Designing a nanobody against a PqqD family protein

The site on this PqqD family protein from Alteromonadaceae poses a problem of mixed chemistry. Its helices, strands and loops place many acidic side chains among aliphatic and aromatic ones. A binder has to cover the oily surface without burying charges that have no partner.

Every effect reported here rests on a model's prediction of the interface, so structures and outcomes alike are computed, not measured.

Target: MPNKPNAVKLAESALVQKVSEEMVILDVNNGQYYTLNEVAADMVELVRLGSSTDEIVNAICSQYDAKESEVEADLHALLATLLDKQLVYSVD

Starting nanobody: EVQLVESGGGLVQAGGSLRLSCAASGSISFFSYKRWYRQAPGKQRELVASITSRGRTNYVDSVKGRFTISRDNAENTLYLQMNSLKPEDTAVYYCWDSGPIGPEEEYWGQGTQVTVSS

The predicted pose of the binder on its target:
Amino acid sequence: MPNKPNAVKLAESALVQKVSEEMVILDVNNGQYYTLNEVAADMVELVRLGSSTDEIVNAICSQYDAKESEVEADLHALLATLLDKQLVYSVD
Amino acid sequence: EVQLVESGGGLVQAGGSLRLSCAASGSISFFSYKRWYRQAPGKQRELVASITSRGRTNYVDSVKGRFTISRDNAENTLYLQMNSLKPEDTAVYYCWDSGPIGPEEEYWGQGTQVTVSS
Repeated sequence: MPNKPNAVKLAESALVQKVSEEMVILDVNNGQYYTLNEVAADMVELVRLGSSTDEIVNAICSQYDAKESEVEADLHALLATLLDKQLVYSVD
Repeated sequence: EVQLVESGGGLVQAGGSLRLSCAASGSISFFSYKRWYRQAPGKQRELVASITSRGRTNYVDSVKGRFTISRDNAENTLYLQMNSLKPEDTAVYYCWDSGPIGPEEEYWGQGTQVTVSS
């Protein structure tokens, strides 16, 4: 699997629900669920809206007043985790 | 591996101030929620302050106006400024950190002792 995809989509098995500023994802294939913190929830919401990784980085940088390189690294770490759990898949 | 190391504790007289630091090593990012907890002898560990990735803070009522949590994402460091210290603030203070997907990725420091004499 590529470690740095340019675009991903939520797997059909990943049911998401925003809870306050966080997110819960239920994997319907195995009944596991995951809580995503505030920033991760914002990133996954942008995935749901069809944003590319570059677009997500830009949006998060402006929202959190953070350095692009740090946001980029953290996004790719998050996506690597979600890919490993099969909650997203690469479309590039 | 991620490690959290607290520092800045010590003995201080009531009314004094201390600044706690928590340095993180490893791959913890600025996306994590960060918290300070404390545990007095014979008491349950309690949340003292928290700070979100967006910088929003929350405090237990007993420390509001006296303690300030802050973070330095570039240095991967969490702080707790403790002013107007009281003997009831005496405890071991722990930093706590999590990754973006919880609760599987939570980390605790070993603690730093704060002792406030009357």

Numbering runs sequentially along each chain and follows no antibody scheme. Substitutions are always in the nanobody, whose binding loops are CDR1, CDR2 and CDR3. Each variant is made from the running best, initially the starting design, and compared with it. Substitutions carry forward only when a variant becomes the running best.

Q: Is predicted binding preserved, improved, or reduced following Y33E in CDR1 and R54S in CDR2?

A: Preserved. An aromatic ring becomes an acid and a positive charge disappears. Neither design settles into a reliable pose, so there are no contacts to compare.

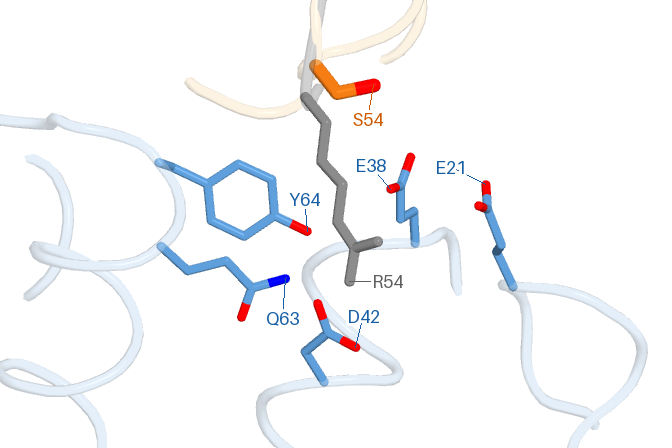
R54S near target E21, E38, D42 and Y64, with the old side chain gray, the new one orange and target residues blue. In every panel, a dashed line is a polar contact in that particular model; the text follows the consensus of the predictions, so the two can differ.

Q: What happens to binding with S29Y in CDR1 and R54W in CDR2?

A: It is predicted to stay put. Two large aromatic side chains offer more surface to bury, but the nanobody's placement remains uncertain.

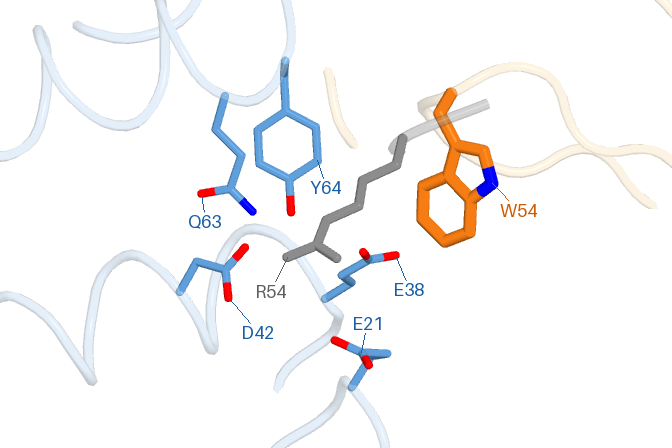
R54W near target E21, E38, D42 and Y64.

Q: True or false: T52H in CDR2 with G99N in CDR3 strengthens predicted binding.

A: False; modelled binding gets weaker. Both positions gain bulk, but without a dependable pose the cause is unclear.

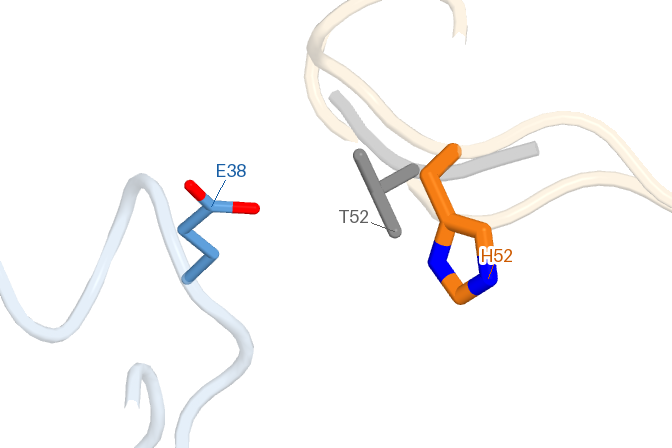
T52H beside target E38.

Q: Is predicted binding preserved, improved, or reduced following F30L and Y33T in CDR1, R56Y in CDR2 and I101N in CDR3?

A: Reduced. All three loops change at once, and neither design has trustworthy contacts to explain the drop.

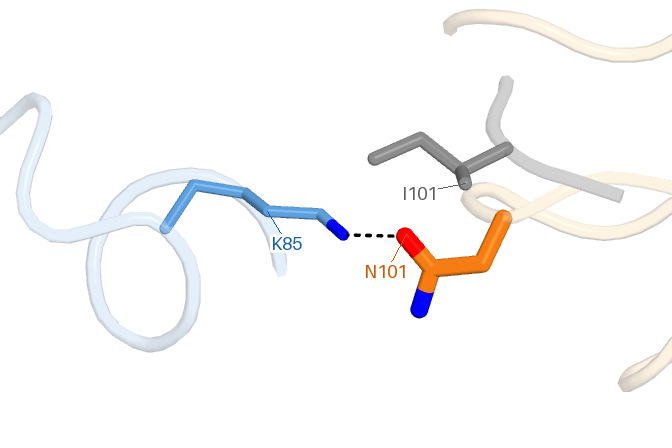
I101N near target K85, with the old binder laid onto the new pose.

Q: What happens to binding with S32Y in CDR1?

A: It is predicted to go up, and this variant becomes the running best. The nanobody now takes a definite pose. The new tyrosine only grazes target N37, however, so its own contacts do not explain the gain.

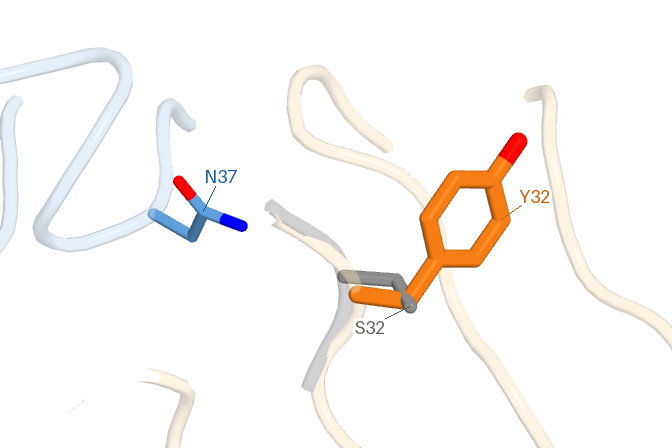
S32Y beside target N37.

Q: True or false: F31Y with Y33D, both in CDR1, strengthens predicted binding.

A: False; computed binding weakens. In the running best, binder F31 rests against target V39, M43 and D74, and its backbone hydrogen-bonds to target N37. Binder Y33 lies against that same asparagine and hydrogen-bonds to target E22 and the backbone of target E38. The variant has no reliable pose, and either substitution could be responsible.

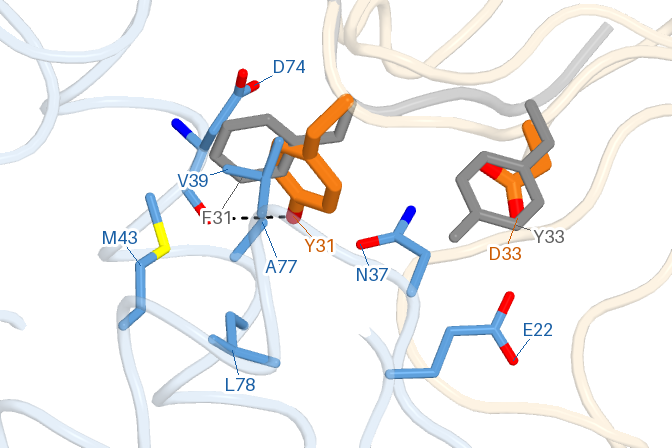
F31Y and Y33D among target E22, N37, V39, M43 and D74.

Q: Is predicted binding preserved, improved, or reduced following S53H in CDR2 and I101N in CDR3?

A: Greatly reduced, and the pose becomes uncertain. Binder S53 only brushes target E38, V39 and Y64, whereas binder I101 nestles against target Y34, L36 and T81. A polar amide plausibly suits that largely nonpolar patch poorly, though the bulkier histidine may also contribute.

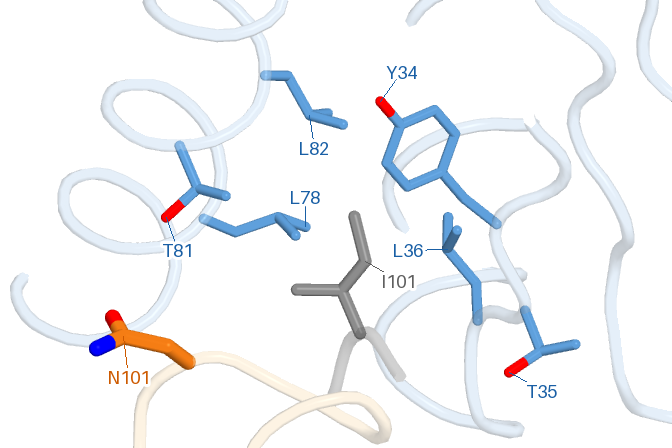
I101N near target Y34, L36 and T81, with the variant laid onto the earlier design's pose.

Q: What happens to binding with F31L in CDR1 and P100A in CDR3?

A: It is expected to go down, and no clear pose remains. Leucine replaces the ring that meets target V39, M43 and D74. Alanine may loosen the loop where binder P100 makes a backbone-to-backbone hydrogen bond with target N37. The two effects cannot be separated.

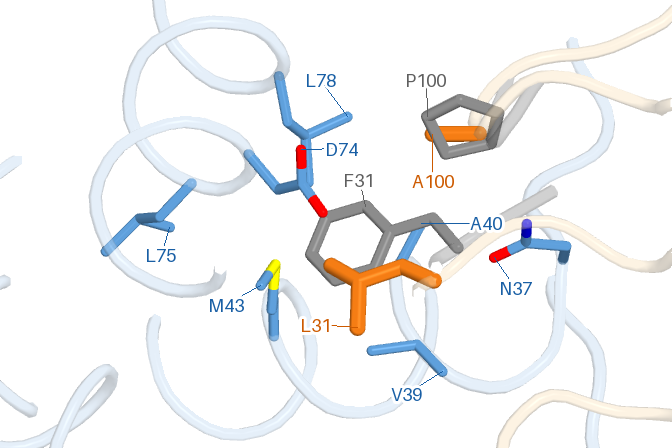
F31L and P100A among target N37, V39, M43 and D74.

Q: True or false: Y33W in CDR1 with G102E in CDR3 strengthens predicted binding.

A: False; modelled binding weakens and the placement becomes doubtful. Tryptophan lacks the hydroxyl of binder Y33, a hydrogen-bond partner of target E22. Binder G102 pairs its backbone with that of target T35, where a charged side chain may be hard to fit. Either change could matter.

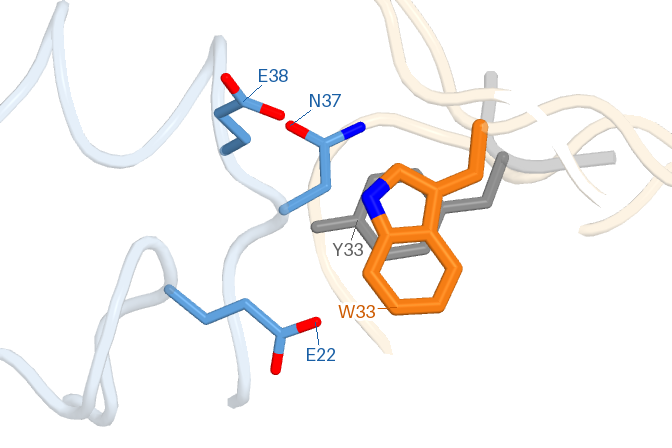
Y33W near target E22, N37 and E38.

Q: Is predicted binding preserved, improved, or reduced following P100L in CDR3?

A: Preserved, so the running best stands. Leucine keeps the backbone bond to target N37 and adds packing against target A40 and D74. Meanwhile binder F31 trades target M43 for Y64, A66 and V71, and binder F30 loses target V39 and V71. The gains and losses may cancel.

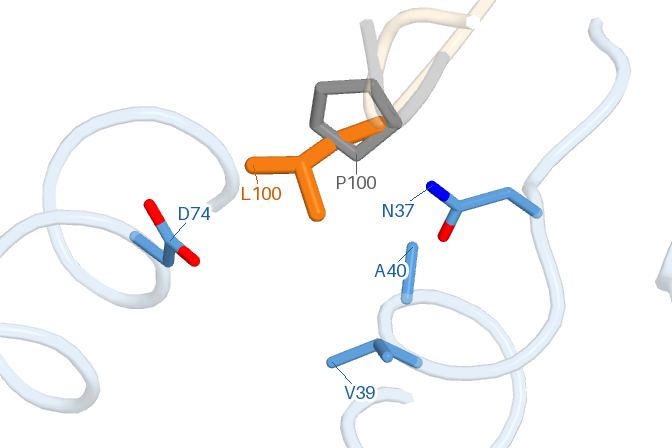
P100L near target N37, A40 and D74.

Q: What happens to binding with S29G and F31Y in CDR1 plus I101F and G102A in CDR3?

A: It is predicted to go down, leaving no dependable pose. Glycine removes the serine side chain that hydrogen-bonds to target D74. The other substitutions alter two packing residues and the glycine paired with target T35, so no single cause stands out.

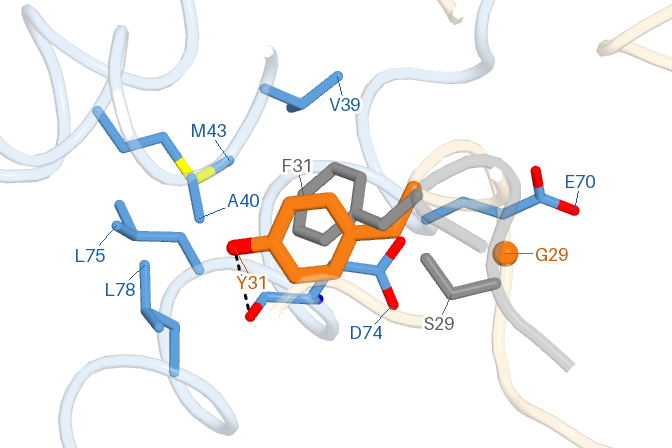
F31Y and S29G near target V39, M43, E70 and D74.

Q: True or false: F31Y alone, in CDR1, strengthens predicted binding.

A: False; computed binding gets weaker and the pose is no longer reliable. The only addition is a hydroxyl on the ring that sits against target V39, M43 and D74. That spot probably lacks the room or a suitable partner for it.

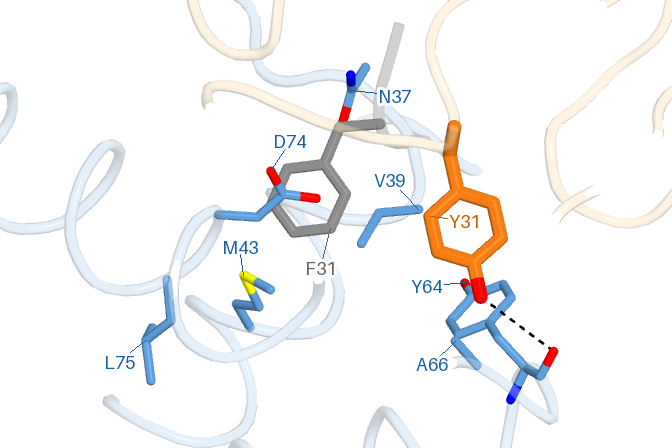
F31Y among target N37, V39, M43 and D74.

Q: Is predicted binding preserved, improved, or reduced following F31R in CDR1?

A: Reduced, with no settled pose. Arginine could in principle pair with target D74, but a flexible, charged side chain seems a poor replacement for a ring against target V39 and M43.

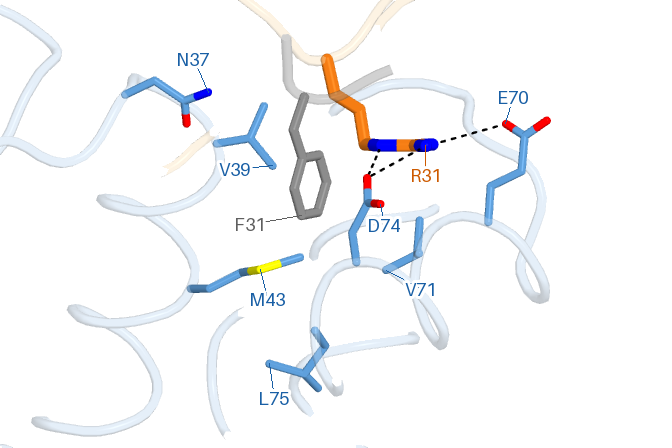
F31R near target V39, M43, E70 and D74.

Q: What happens to binding with F30M and Y32S in CDR1 plus I101T and E104Q in CDR3?

A: It is expected to go down, and the placement turns uncertain. The variant gives up the binder F30 ring, which lies against target V39, I60, Y64, A66 and V71, and the charge by which binder E104 forms a salt bridge with target K85. It also undoes S32Y and shrinks the side chain facing target Y34 and L36. Any of these may contribute.

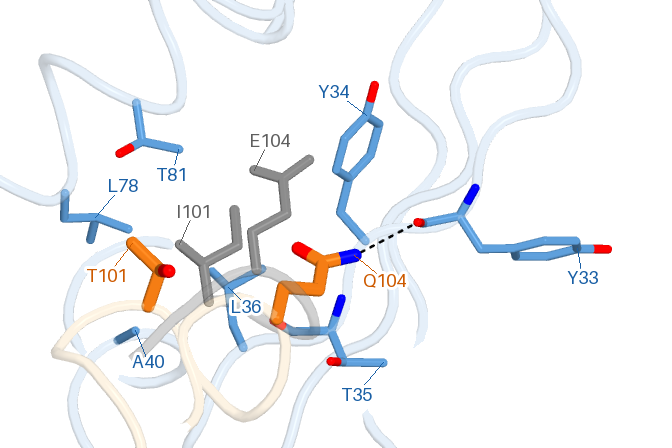
I101T and E104Q near target Y34, L36, L78 and T81.

Q: True or false: Y33D in CDR1 with R54K in CDR2 strengthens predicted binding.

A: True, modelled binding improves, and both substitutions join the running best. Lysine keeps arginine's salt bridges to target E21 and D42 and its packing against target E38 and Y64. It loses the hydrogen bond to target Y64 and the bridge to target E38, which now pairs with binder R56.

Binder D33 gives up tyrosine's hydrogen bonds and puts a negative charge near target E22, which looks unfavorable. The rearranged salt bridges may outweigh that cost, but neither substitution is tested alone.

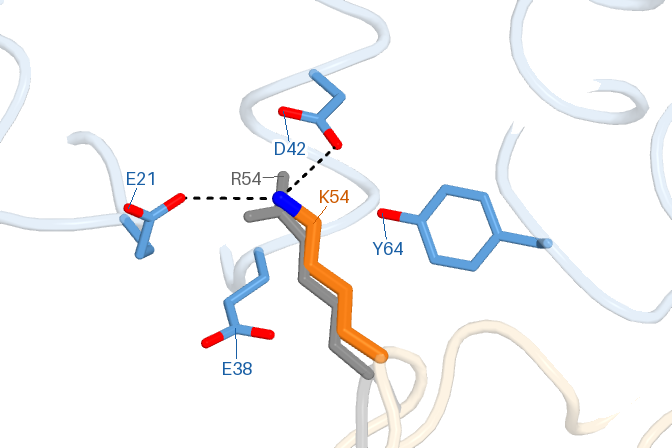
R54K among target E21, E38, D42 and Y64.

Q: Is predicted binding preserved, improved, or reduced following F30Y and Y32S in CDR1 plus P100L and I101W in CDR3?

A: Improved, and all four carry forward. Binder Y30 exchanges phenylalanine's broad packing for a hydrogen bond to target E70 and a backbone bond to target D74. Binder F31 leaves target M43, reaches target I60 and Y64, and adds its own backbone bond to target D74. Binder Y32 has no steady contact to lose, and its replacement only skims target N37.

Binder L100 adds packing against target A40 and D74, while binder W101 extends isoleucine's reach to target L82 and K85. The gain belongs to the combination; P100L alone is roughly neutral in the earlier design.

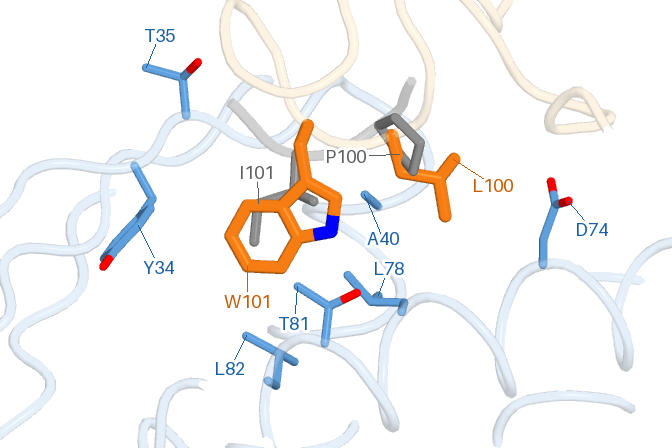
I101W and P100L among target Y34, A40, D74, L78, T81 and L82.

Q: What happens to binding when F31Y is made in CDR1 of this running best?

A: It is predicted to fall sharply. Tyrosine hydrogen-bonds to target D74, but the position loses its backbone bonds to target N37 and D74 and its packing against target I60 and Y64. Binder Y30 loses both its hydrogen bonds, and binder D33 nears another acid, target E38. The hydroxyl appears to shift the loop, at a cost that a new bond from binder S27 to target D74 does not repay.

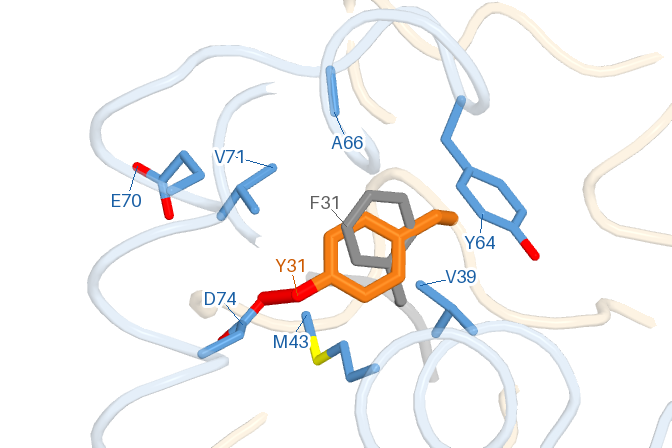
F31Y among target V39, Y64, A66, V71 and D74.

Q: True or false: K34R in CDR1 with W101I in CDR3 strengthens predicted binding.

A: True, computed binding improves, and both are kept. Neither lysine nor arginine at binder position 34 touches the target steadily. Isoleucine retains target Y34, L36, L78 and T81 but lets go of target L82 and K85. These contacts do not explain the gain, and neither substitution can take sole credit.

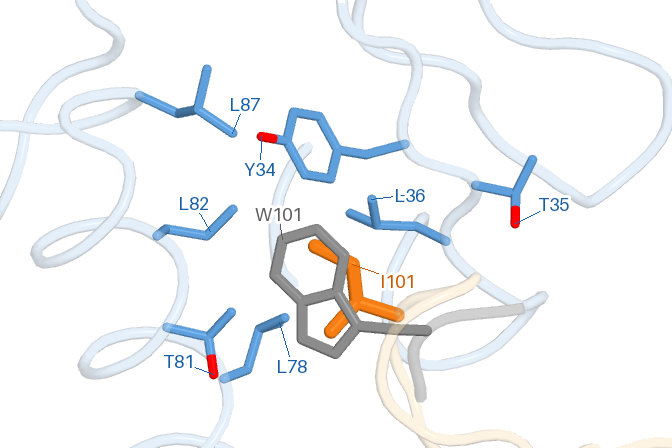
W101I among target Y34, L36, L78, T81 and L82.

This variant is the best overall. It is predicted to bind far better than the start, with moderate confidence in the modelled interface. Its net substitutions are F30Y, Y33D, K34R, R54K and P100L, since positions 32 and 101 return to their original residues.

Final nanobody: EVQLVESGGGLVQAGGSLRLSCAASGSISYFSDRRWYRQAPGKQRELVASITSKGRTNYVDSVKGRFTISRDNAENTLYLQMNSLKPEDTAVYYCWDSGLIGPEEEYWGQGTQVTVSS

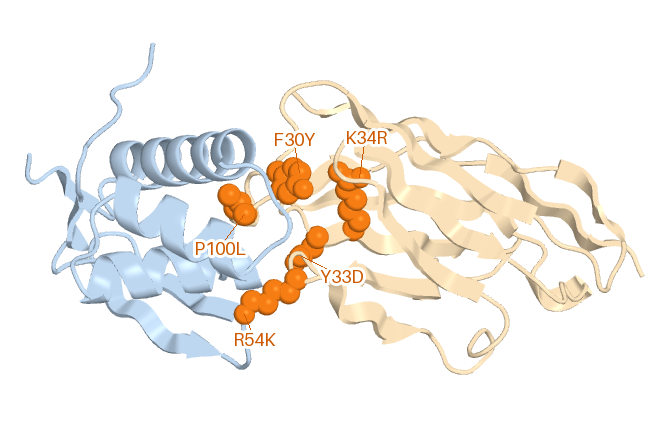
The whole final complex, with the target pale blue, the binder pale orange and side chains that differ from the start as orange spheres.

The predictions favor two nonpolar anchors on the binder. The better supported is F31, against target V39, I60, Y64, A66 and V71. The other is position 101, against target Y34, L36, L78 and T81, where isoleucine suffices and tryptophan is tolerated. Beside them, binder Y30 hydrogen-bonds to target E70, and binder L100 covers target A40, D74 and L78. Backbone hydrogen bonds tie binder positions 30 and 31 to target D74, 31 and 100 to target N37, and G102 to target T35.

Around this core, the favored design matches charges: binder K54 with target E21 and D42, binder R56 with target E38, and binder E104 with target K85. Binder D33 near target E22 is an exception, with no benefit of its own shown.

The predictions most clearly disfavor a hydroxyl or a positive charge at binder position 31. On weaker evidence, drawn only from combined substitutions, they also disfavor leucine at 31, small polar residues at 101, replacing glycine at 102 and removing the charge at 104.